Client: The target is a peptidase S14 from Alphaproteobacteria. Where does my 63-residue minibinder sit on it?

Target: MHATPLEPTAFAAPAVLLSGPVNHDMYRDFRRQLAAAAERDLVVVELSTLGGDPEVARMMGEDIRFHSALAPGRRFVFLGKAAIYSAGTTFMSFFARQNRYLTRGTRLMVHERKLDKTVKLNGPLTTCIAAAKAALHEIETSIAIQNEGFANLVAGSRVNLEEVLRRAPENWYVEAEEARNLGLIEAVL

Starting binder: MRIEFVNDPVARFLLNLFIRYLRDVVYASAYREGDTDTYLLRFRVRIGDRERDVWITVEYRES

The predicted pose of the binder on its target:
Amino acid sequence: MHATPLEPTAFAAPAVLLSGPVNHDMYRDFRRQLAAAAERDLVVVELSTLGGDPEVARMMGEDIRFHSALAPGRRFVFLGKAAIYSAGTTFMSFFARQNRYLTRGTRLMVHERKLDKTVKLNGPLTTCIAAAKAALHEIETSIAIQNEGFANLVAGSRVNLEEVLRRAPENWYVEAEEARNLGLIEAVL
Amino acid sequence: MRIEFVNDPVARFLLNLFIRYLRDVVYASAYREGDTDTYLLRFRVRIGDRERDVWITVEYRES
């Protein structure tokens, strides 16, 4: 694949502008803007976020992966500005490494989500087994989603999944130039 | 497997209920929060060669 590095002028008018928490409101806005950009061969998606819902990040990311697969003549490019935290890095990971750009001074933050759940149990404890198992299954699913996002983030870089898993519990902040040096992104603007 | 802190008989029962369905628990604790119906469970589980903490807050009523 010969994805040509983009000149800074390519980022002057992104097709999709997103800021704020990664949630269903952002997903709705993302879908609307993506549809409005249907005629563009170059679709720059700009994001600034302090985090949010990893399931929403995955929904948005799958849209990017899906459209990229269906339309090989179209190029979907990530532009991160200021902060790309948590769910934001999950979303970025759905773009090919060659299509990830950050502005100068932007920071990625990768962290291990605290695995916690509140469970309400009523009645005899023997009737609570199914609820306990459901809560544990939900936790297992959250771990699997997190690991998938980490693996997608570092695929083909100088960082392996085991290193991410080691750093994430202490909040791994990666400044834009460091991200480029590690091979997580294509370039800093 | 190591149980570090359990301060209440119901907390112990809830701990044992949940731990039955967890794999590779390294450490576990449970306690009742004050005079409430709230029980705090903490499990440290091993996944491969690393450990992860899991927190479960249980609001439990017998009837």

Consultant: It sits on the target's strand from Leu115 to Asn122 and the neighbouring helix. The binder's fourth strand pairs with that strand through backbone hydrogen bonds, while its first helix lies against target Leu125, Ile129, Ala132 and Leu136. Binder Arg50 and Arg52 form salt bridges with target Glu112. All structures and binding effects here are computed, not measured, and may be mistaken.

Client: What happens with R52N and V54Y?

Consultant: The pair underperforms the starting design in silico, and no reliable pose emerges. Binder Arg52 pairs with target Glu112 and hydrogen-bonds to the Arg113 backbone, while Val54 rests on target Leu115 and Ile139. Asparagine lacks the charge and tyrosine may be too bulky; either could be responsible.

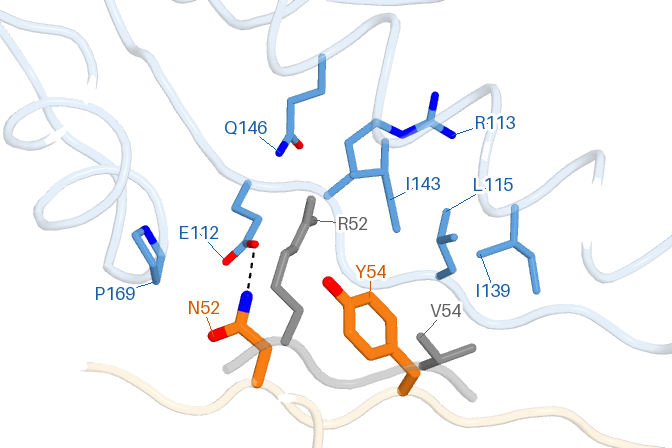
R52N and V54Y near target Glu112, Leu115 and Ile139, with old side chains gray, new ones orange and target residues blue. Only one of the repeated predictions is pictured each time, with dashes for its possible hydrogen bonds; the text follows the consensus of the predictions, so the two can differ.

Client: And E59L, in the same strand?

Consultant: Predicted affinity is higher, so this becomes the running best. Leucine keeps the backbone bonds to target Val119 and Leu121 and the packing against Lys120, and adds contact with Thr118. A nonpolar side chain probably suits threonine's methyl group and lysine's hydrocarbon stem.

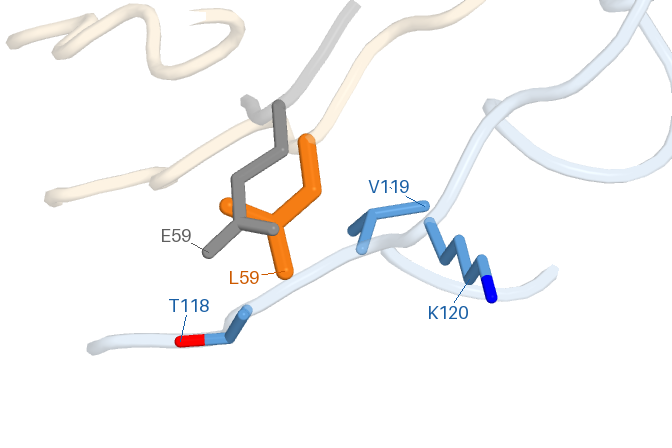
E59L beside target Thr118, Val119 and Lys120.

Client: What about V54E with I56V?

Consultant: They are predicted to weaken binding greatly, leaving the binder's placement uncertain. Both original residues touch target Ile139, and Val54 also meets Leu115. A charge in this greasy patch could be costly, as could a shorter side chain, but the trial cannot separate them.

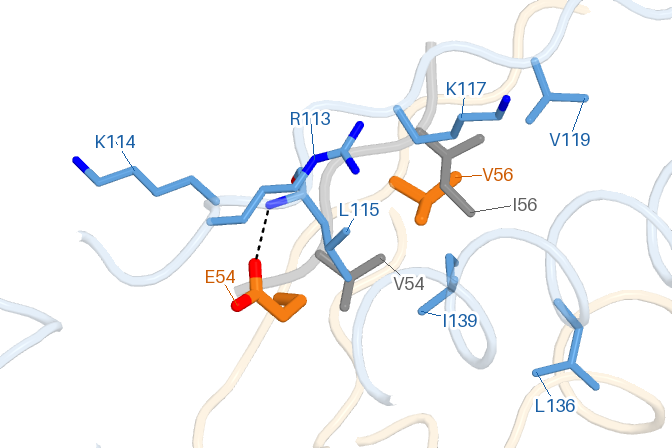
V54E and I56V near target Leu115, Leu136 and Ile139.

Client: How does L17Y fare in the binder's helix?

Consultant: It underperforms badly in silico. Like leucine, tyrosine touches target Ile129 and Ala132, and it adds packing on Cys128 and hydrogen bonds to the Leu125 and Ile129 backbone. These gains do not explain the result, though a large polar ring may be awkward between helices.

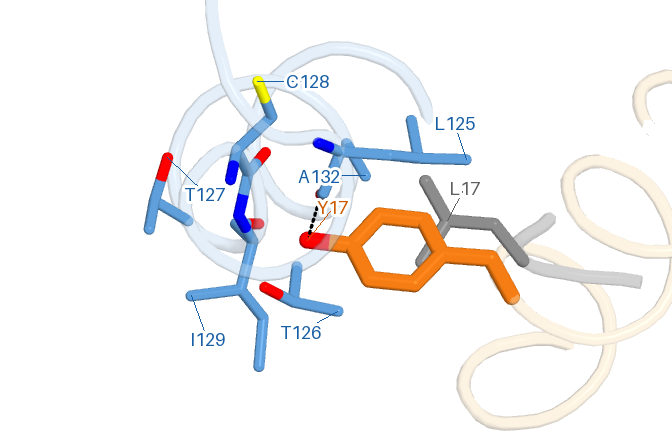
L17Y against target Leu125, Cys128, Ile129 and Ala132.

Client: What does E62T do?

Consultant: It is predicted to be harmful. Binder Glu62 only grazes target Gly123 and Pro124, and threonine grazes Gly123 alone. Elsewhere, binder Trp55 loses target Lys114 while Val10 gains Leu125, so the contacts offer no clear cause.

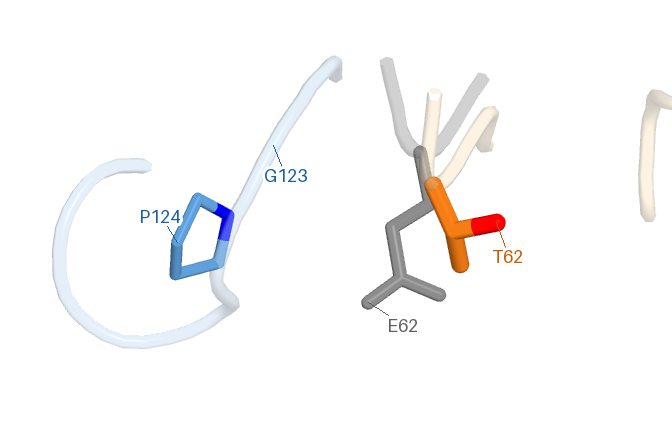
E62T beside target Gly123 and Pro124.

Client: Suppose we combine L14Y and S63L.

Consultant: Predicted affinity is much lower, with no trustworthy pose. Binder Leu14 lies against target Leu125, whereas Ser63 scarcely reaches Gly123. Crowding by tyrosine is plausible, but neither mutation is tested alone.

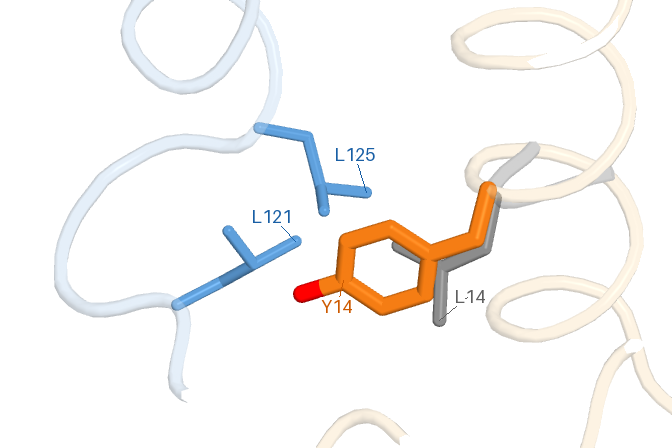
L14Y near target Leu121 and Leu125, with the variant laid onto the earlier design's pose.

Client: What about V25P and R61I?

Consultant: Together they outperform the running best in silico, and both carry forward. Binder position 25, in a loop, makes no lasting target contact before or after. Ile61 keeps arginine's backbone bonds to target Leu121 and Gly123, and binder Tyr60 gains packing on Gly123. Proline may stiffen the loop and isoleucine may steady the strand, but the credit cannot be divided.

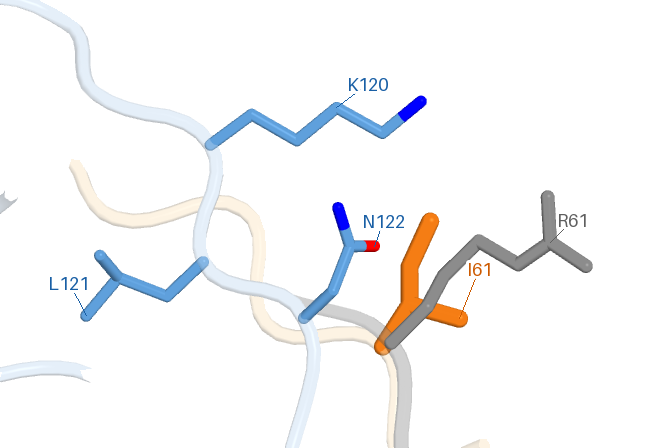
R61I alongside target Lys120, Leu121 and Asn122.

Client: How do N16D and Y21A compare?

Consultant: This variant is predicted to bind more weakly. Binder position 16 stays clear of the target. At 21, tyrosine covers target Ile129 and Lys133, while alanine touches Ala132 and Lys133. Binder Phe18 also loses target Leu136. Thinner packing between the helices is a reasonable suspect, although Asp16 may contribute.

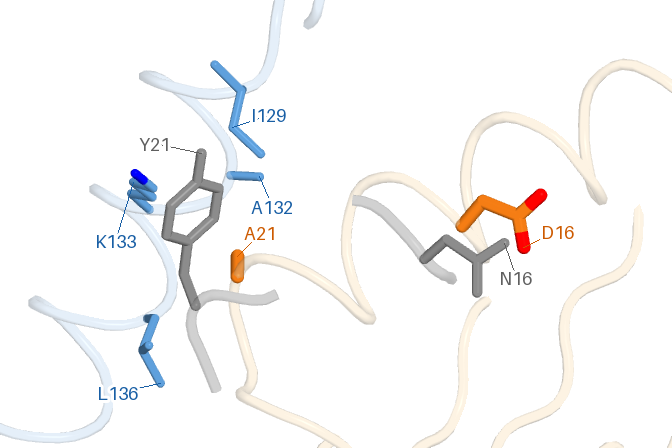
Y21A and N16D, with target Ile129, Ala132, Lys133 and Leu136.

Client: And R50Y with D53S?

Consultant: They are predicted to weaken binding. Tyrosine at binder position 50 still touches target Leu165, but gives up arginine's hydrogen bond to that backbone and its salt bridge to Glu112. Position 53 only brushes target Leu115 either way, so the lost arginine seems the likelier cause.

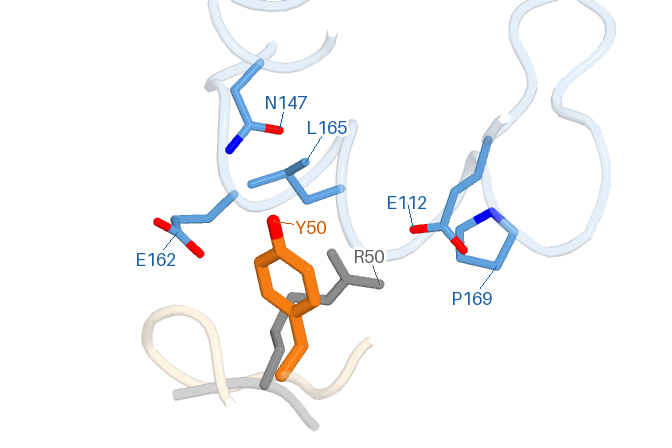
R50Y near target Glu112 and Leu165.

Client: What happens with R50D and L59F?

Consultant: Predicted affinity falls sharply. Binder Asp50 puts a negative charge near target Glu112, replacing attraction with likely repulsion. Phe59 keeps the backbone pairing and touches target Thr118 and Lys120, though binder Thr57 loses Thr118. The charge reversal is suggestive, but phenylalanine's share is unknown.

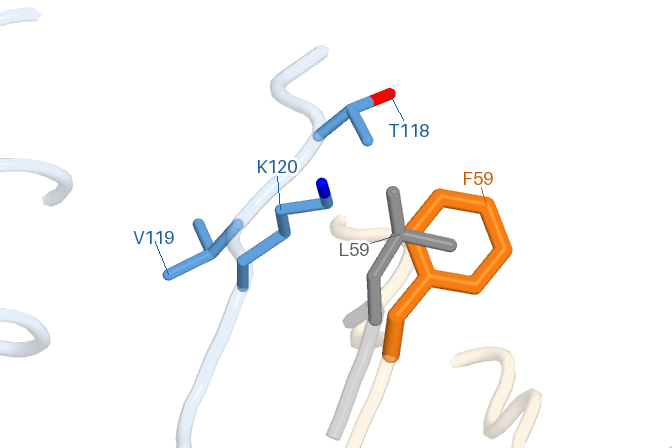
L59F beside target Thr118, Val119 and Lys120.

Client: What about I47V together with L59E?

Consultant: The combination is predicted to be very harmful, and the complex cannot be placed reliably. L59E undoes the earlier favorable mutation beside target Lys120. Yet the starting design has a defined pose with Glu59, so shortening binder Ile47, which lightly touches target Ile143, may matter too.

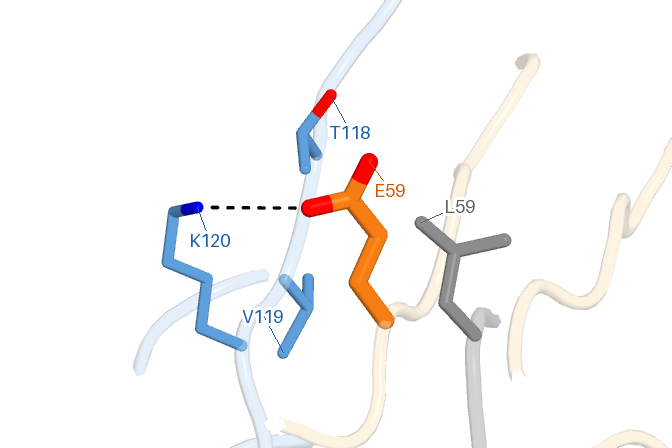
L59E near target Thr118, Val119 and Lys120.

Client: How does L22V do on its own?

Consultant: It is predicted to bind far more weakly. Both side chains in this binder loop touch target Leu136, and the only contact lost is binder Trp55 with target Lys114. Valine may fill the space less well, but the contacts hardly account for so large a drop.

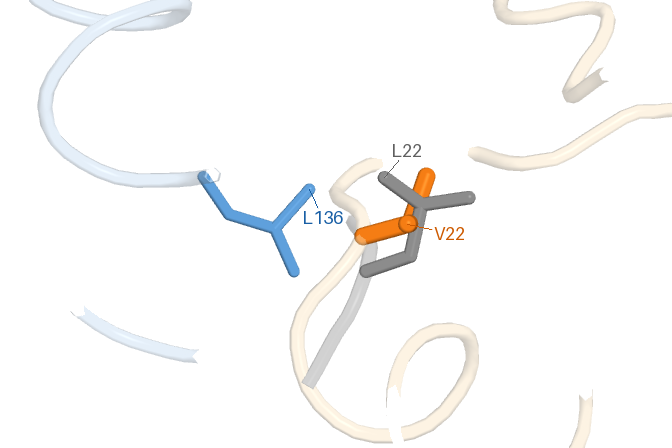
L22V next to target Leu136.

Client: And R52K with Y60H?

Consultant: That pair underperforms by a wide margin in silico. Lys52 keeps the salt bridge to target Glu112 but loses the Arg113 backbone bond, and binder Arg50 loses its own bridge. His60 still touches target Leu121 and Leu125 and hydrogen-bonds to the Gly123 backbone, while binder Leu14 loses Leu125. Both ends of the interface change, so neither mutation can be singled out.

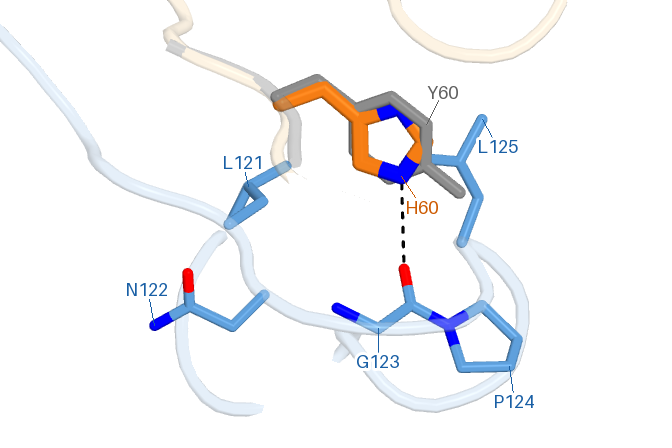
Y60H among target Leu121, Gly123 and Leu125.

Client: What does I61S do?

Consultant: It is predicted to weaken binding substantially. Serine keeps the backbone bond to target Leu121 and gains a hydrogen bond to Asn122, but loses the one to Gly123. Binder Tyr21 also shifts from target Ile129 and Lys133 to Leu136. The end of the strand pairing may be loosening.

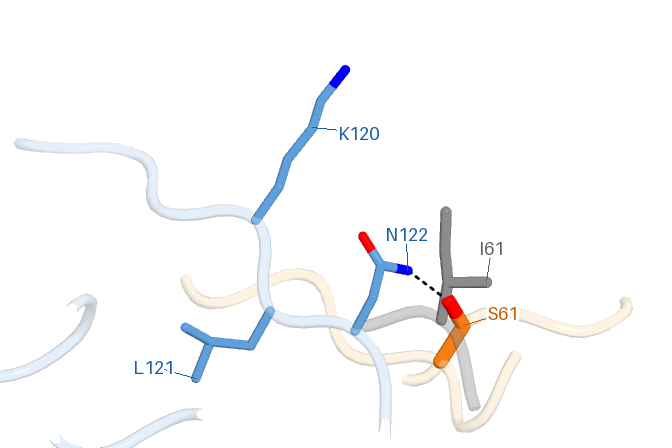
I61S beside target Lys120, Leu121 and Asn122.

Client: What about Y21R and R52Q?

Consultant: Predicted affinity is far lower, and no convincing pose forms. Arginine replaces the binder ring lying on target Ile129 and brings positive charge toward Lys133. Glutamine cannot form Arg52's salt bridge with target Glu112. Either change could be damaging.

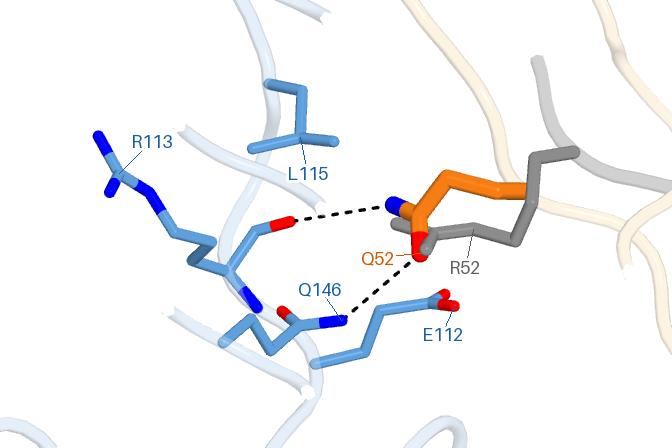
R52Q near target Glu112, Arg113 and Leu115.

Client: How does I61Y compare?

Consultant: It is predicted to be harmful. Tyrosine holds the backbone bond to target Leu121 but, like serine, loses Gly123, and binder Leu17 loses target Cys128 in both variants. Isoleucine may better hold the backbone in position for pairing, something arginine also manages.

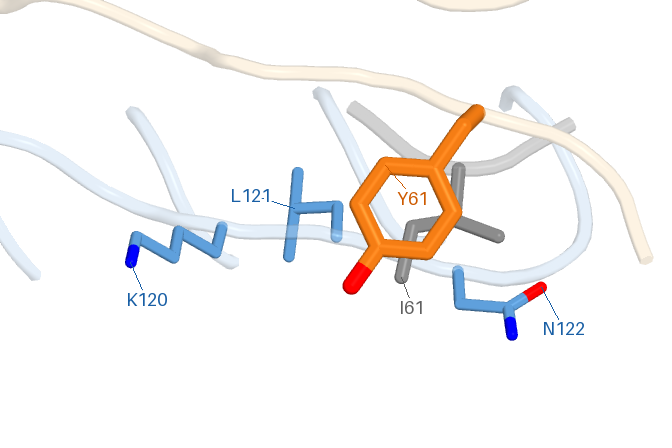
I61Y alongside target Lys120, Leu121 and Asn122.

Client: And L59A?

Consultant: It underperforms severely in silico, without a dependable pose. Alanine can in principle make the same backbone bonds, but has little reach toward target Lys120 and favors strands less than leucine. Lost packing, a less stable binder strand, or both could explain this.

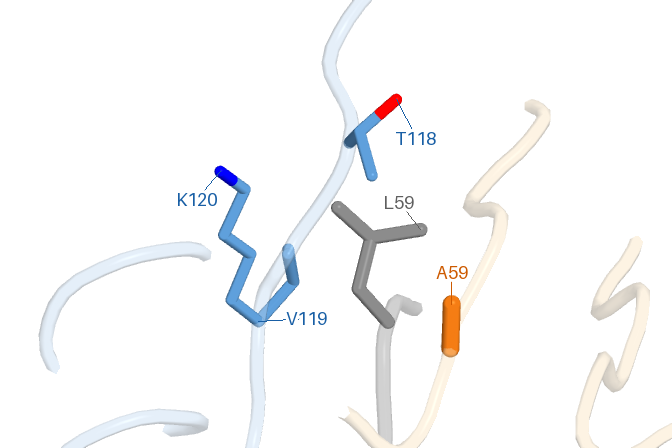
L59A near target Thr118, Val119 and Lys120.

Client: What happens with V45I?

Consultant: It is predicted to strengthen binding and becomes the running best. Val45, in the binder's third strand, has no consistent target contact, while isoleucine just reaches target Ile143. The extra carbon may fill space at the interface edge or within the binder; so light a touch leaves the cause uncertain.

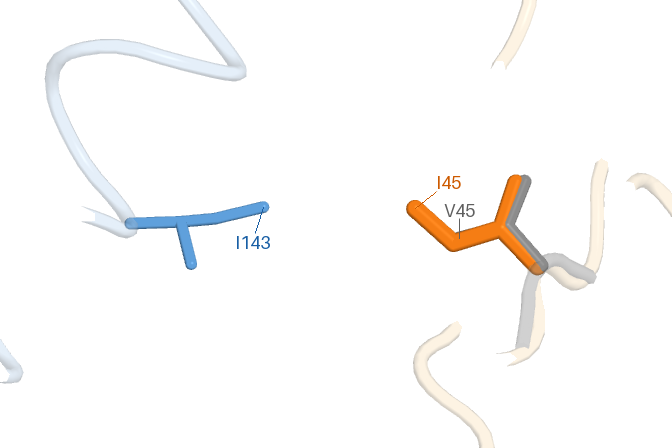
V45I near target Ile143.

Client: Which design is best overall?

Consultant: The one carrying V25P, V45I, E59L and R61I. It is predicted to bind much more tightly than the start, with a confidently modelled interface.

Final binder: MRIEFVNDPVARFLLNLFIRYLRDPVYASAYREGDTDTYLLRFRIRIGDRERDVWITVLYIES

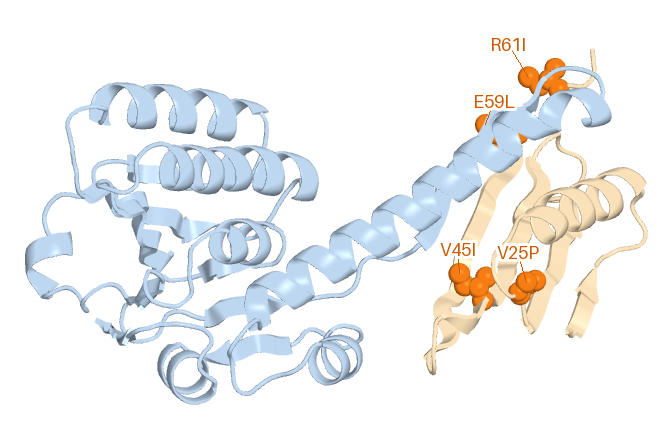
The final complex, with the target pale blue, the binder pale orange and side chains that differ from the start as orange spheres.

Client: So what does this target want from a binder?

Consultant: The predictions favor a strand, binder residues 55 to 61, paired with the target backbone from Leu115 to Gly123. Leucine suits binder position 59, over target Thr118 and Lys120, and isoleucine suits 61. Arginines at binder positions 50 and 52 complement target Glu112, although the evidence comes from paired mutations.

They also favor close nonpolar packing on the target helix: binder Leu14 and Tyr60 on Leu125, Leu17 and Tyr21 on Ile129, Phe18 and Leu22 on Leu136, Ile56 on Ile139, and Ile45 and Ile47 toward Ile143.

Single mutations argue against tyrosine at binder position 17, valine at 22, alanine at 59, serine or tyrosine at 61, and threonine at 62. Paired ones suggest avoiding negative charge near target Glu112 or in the Leu115 and Ile139 patch. Extra hydrogen bonds alone do not ensure higher predicted affinity.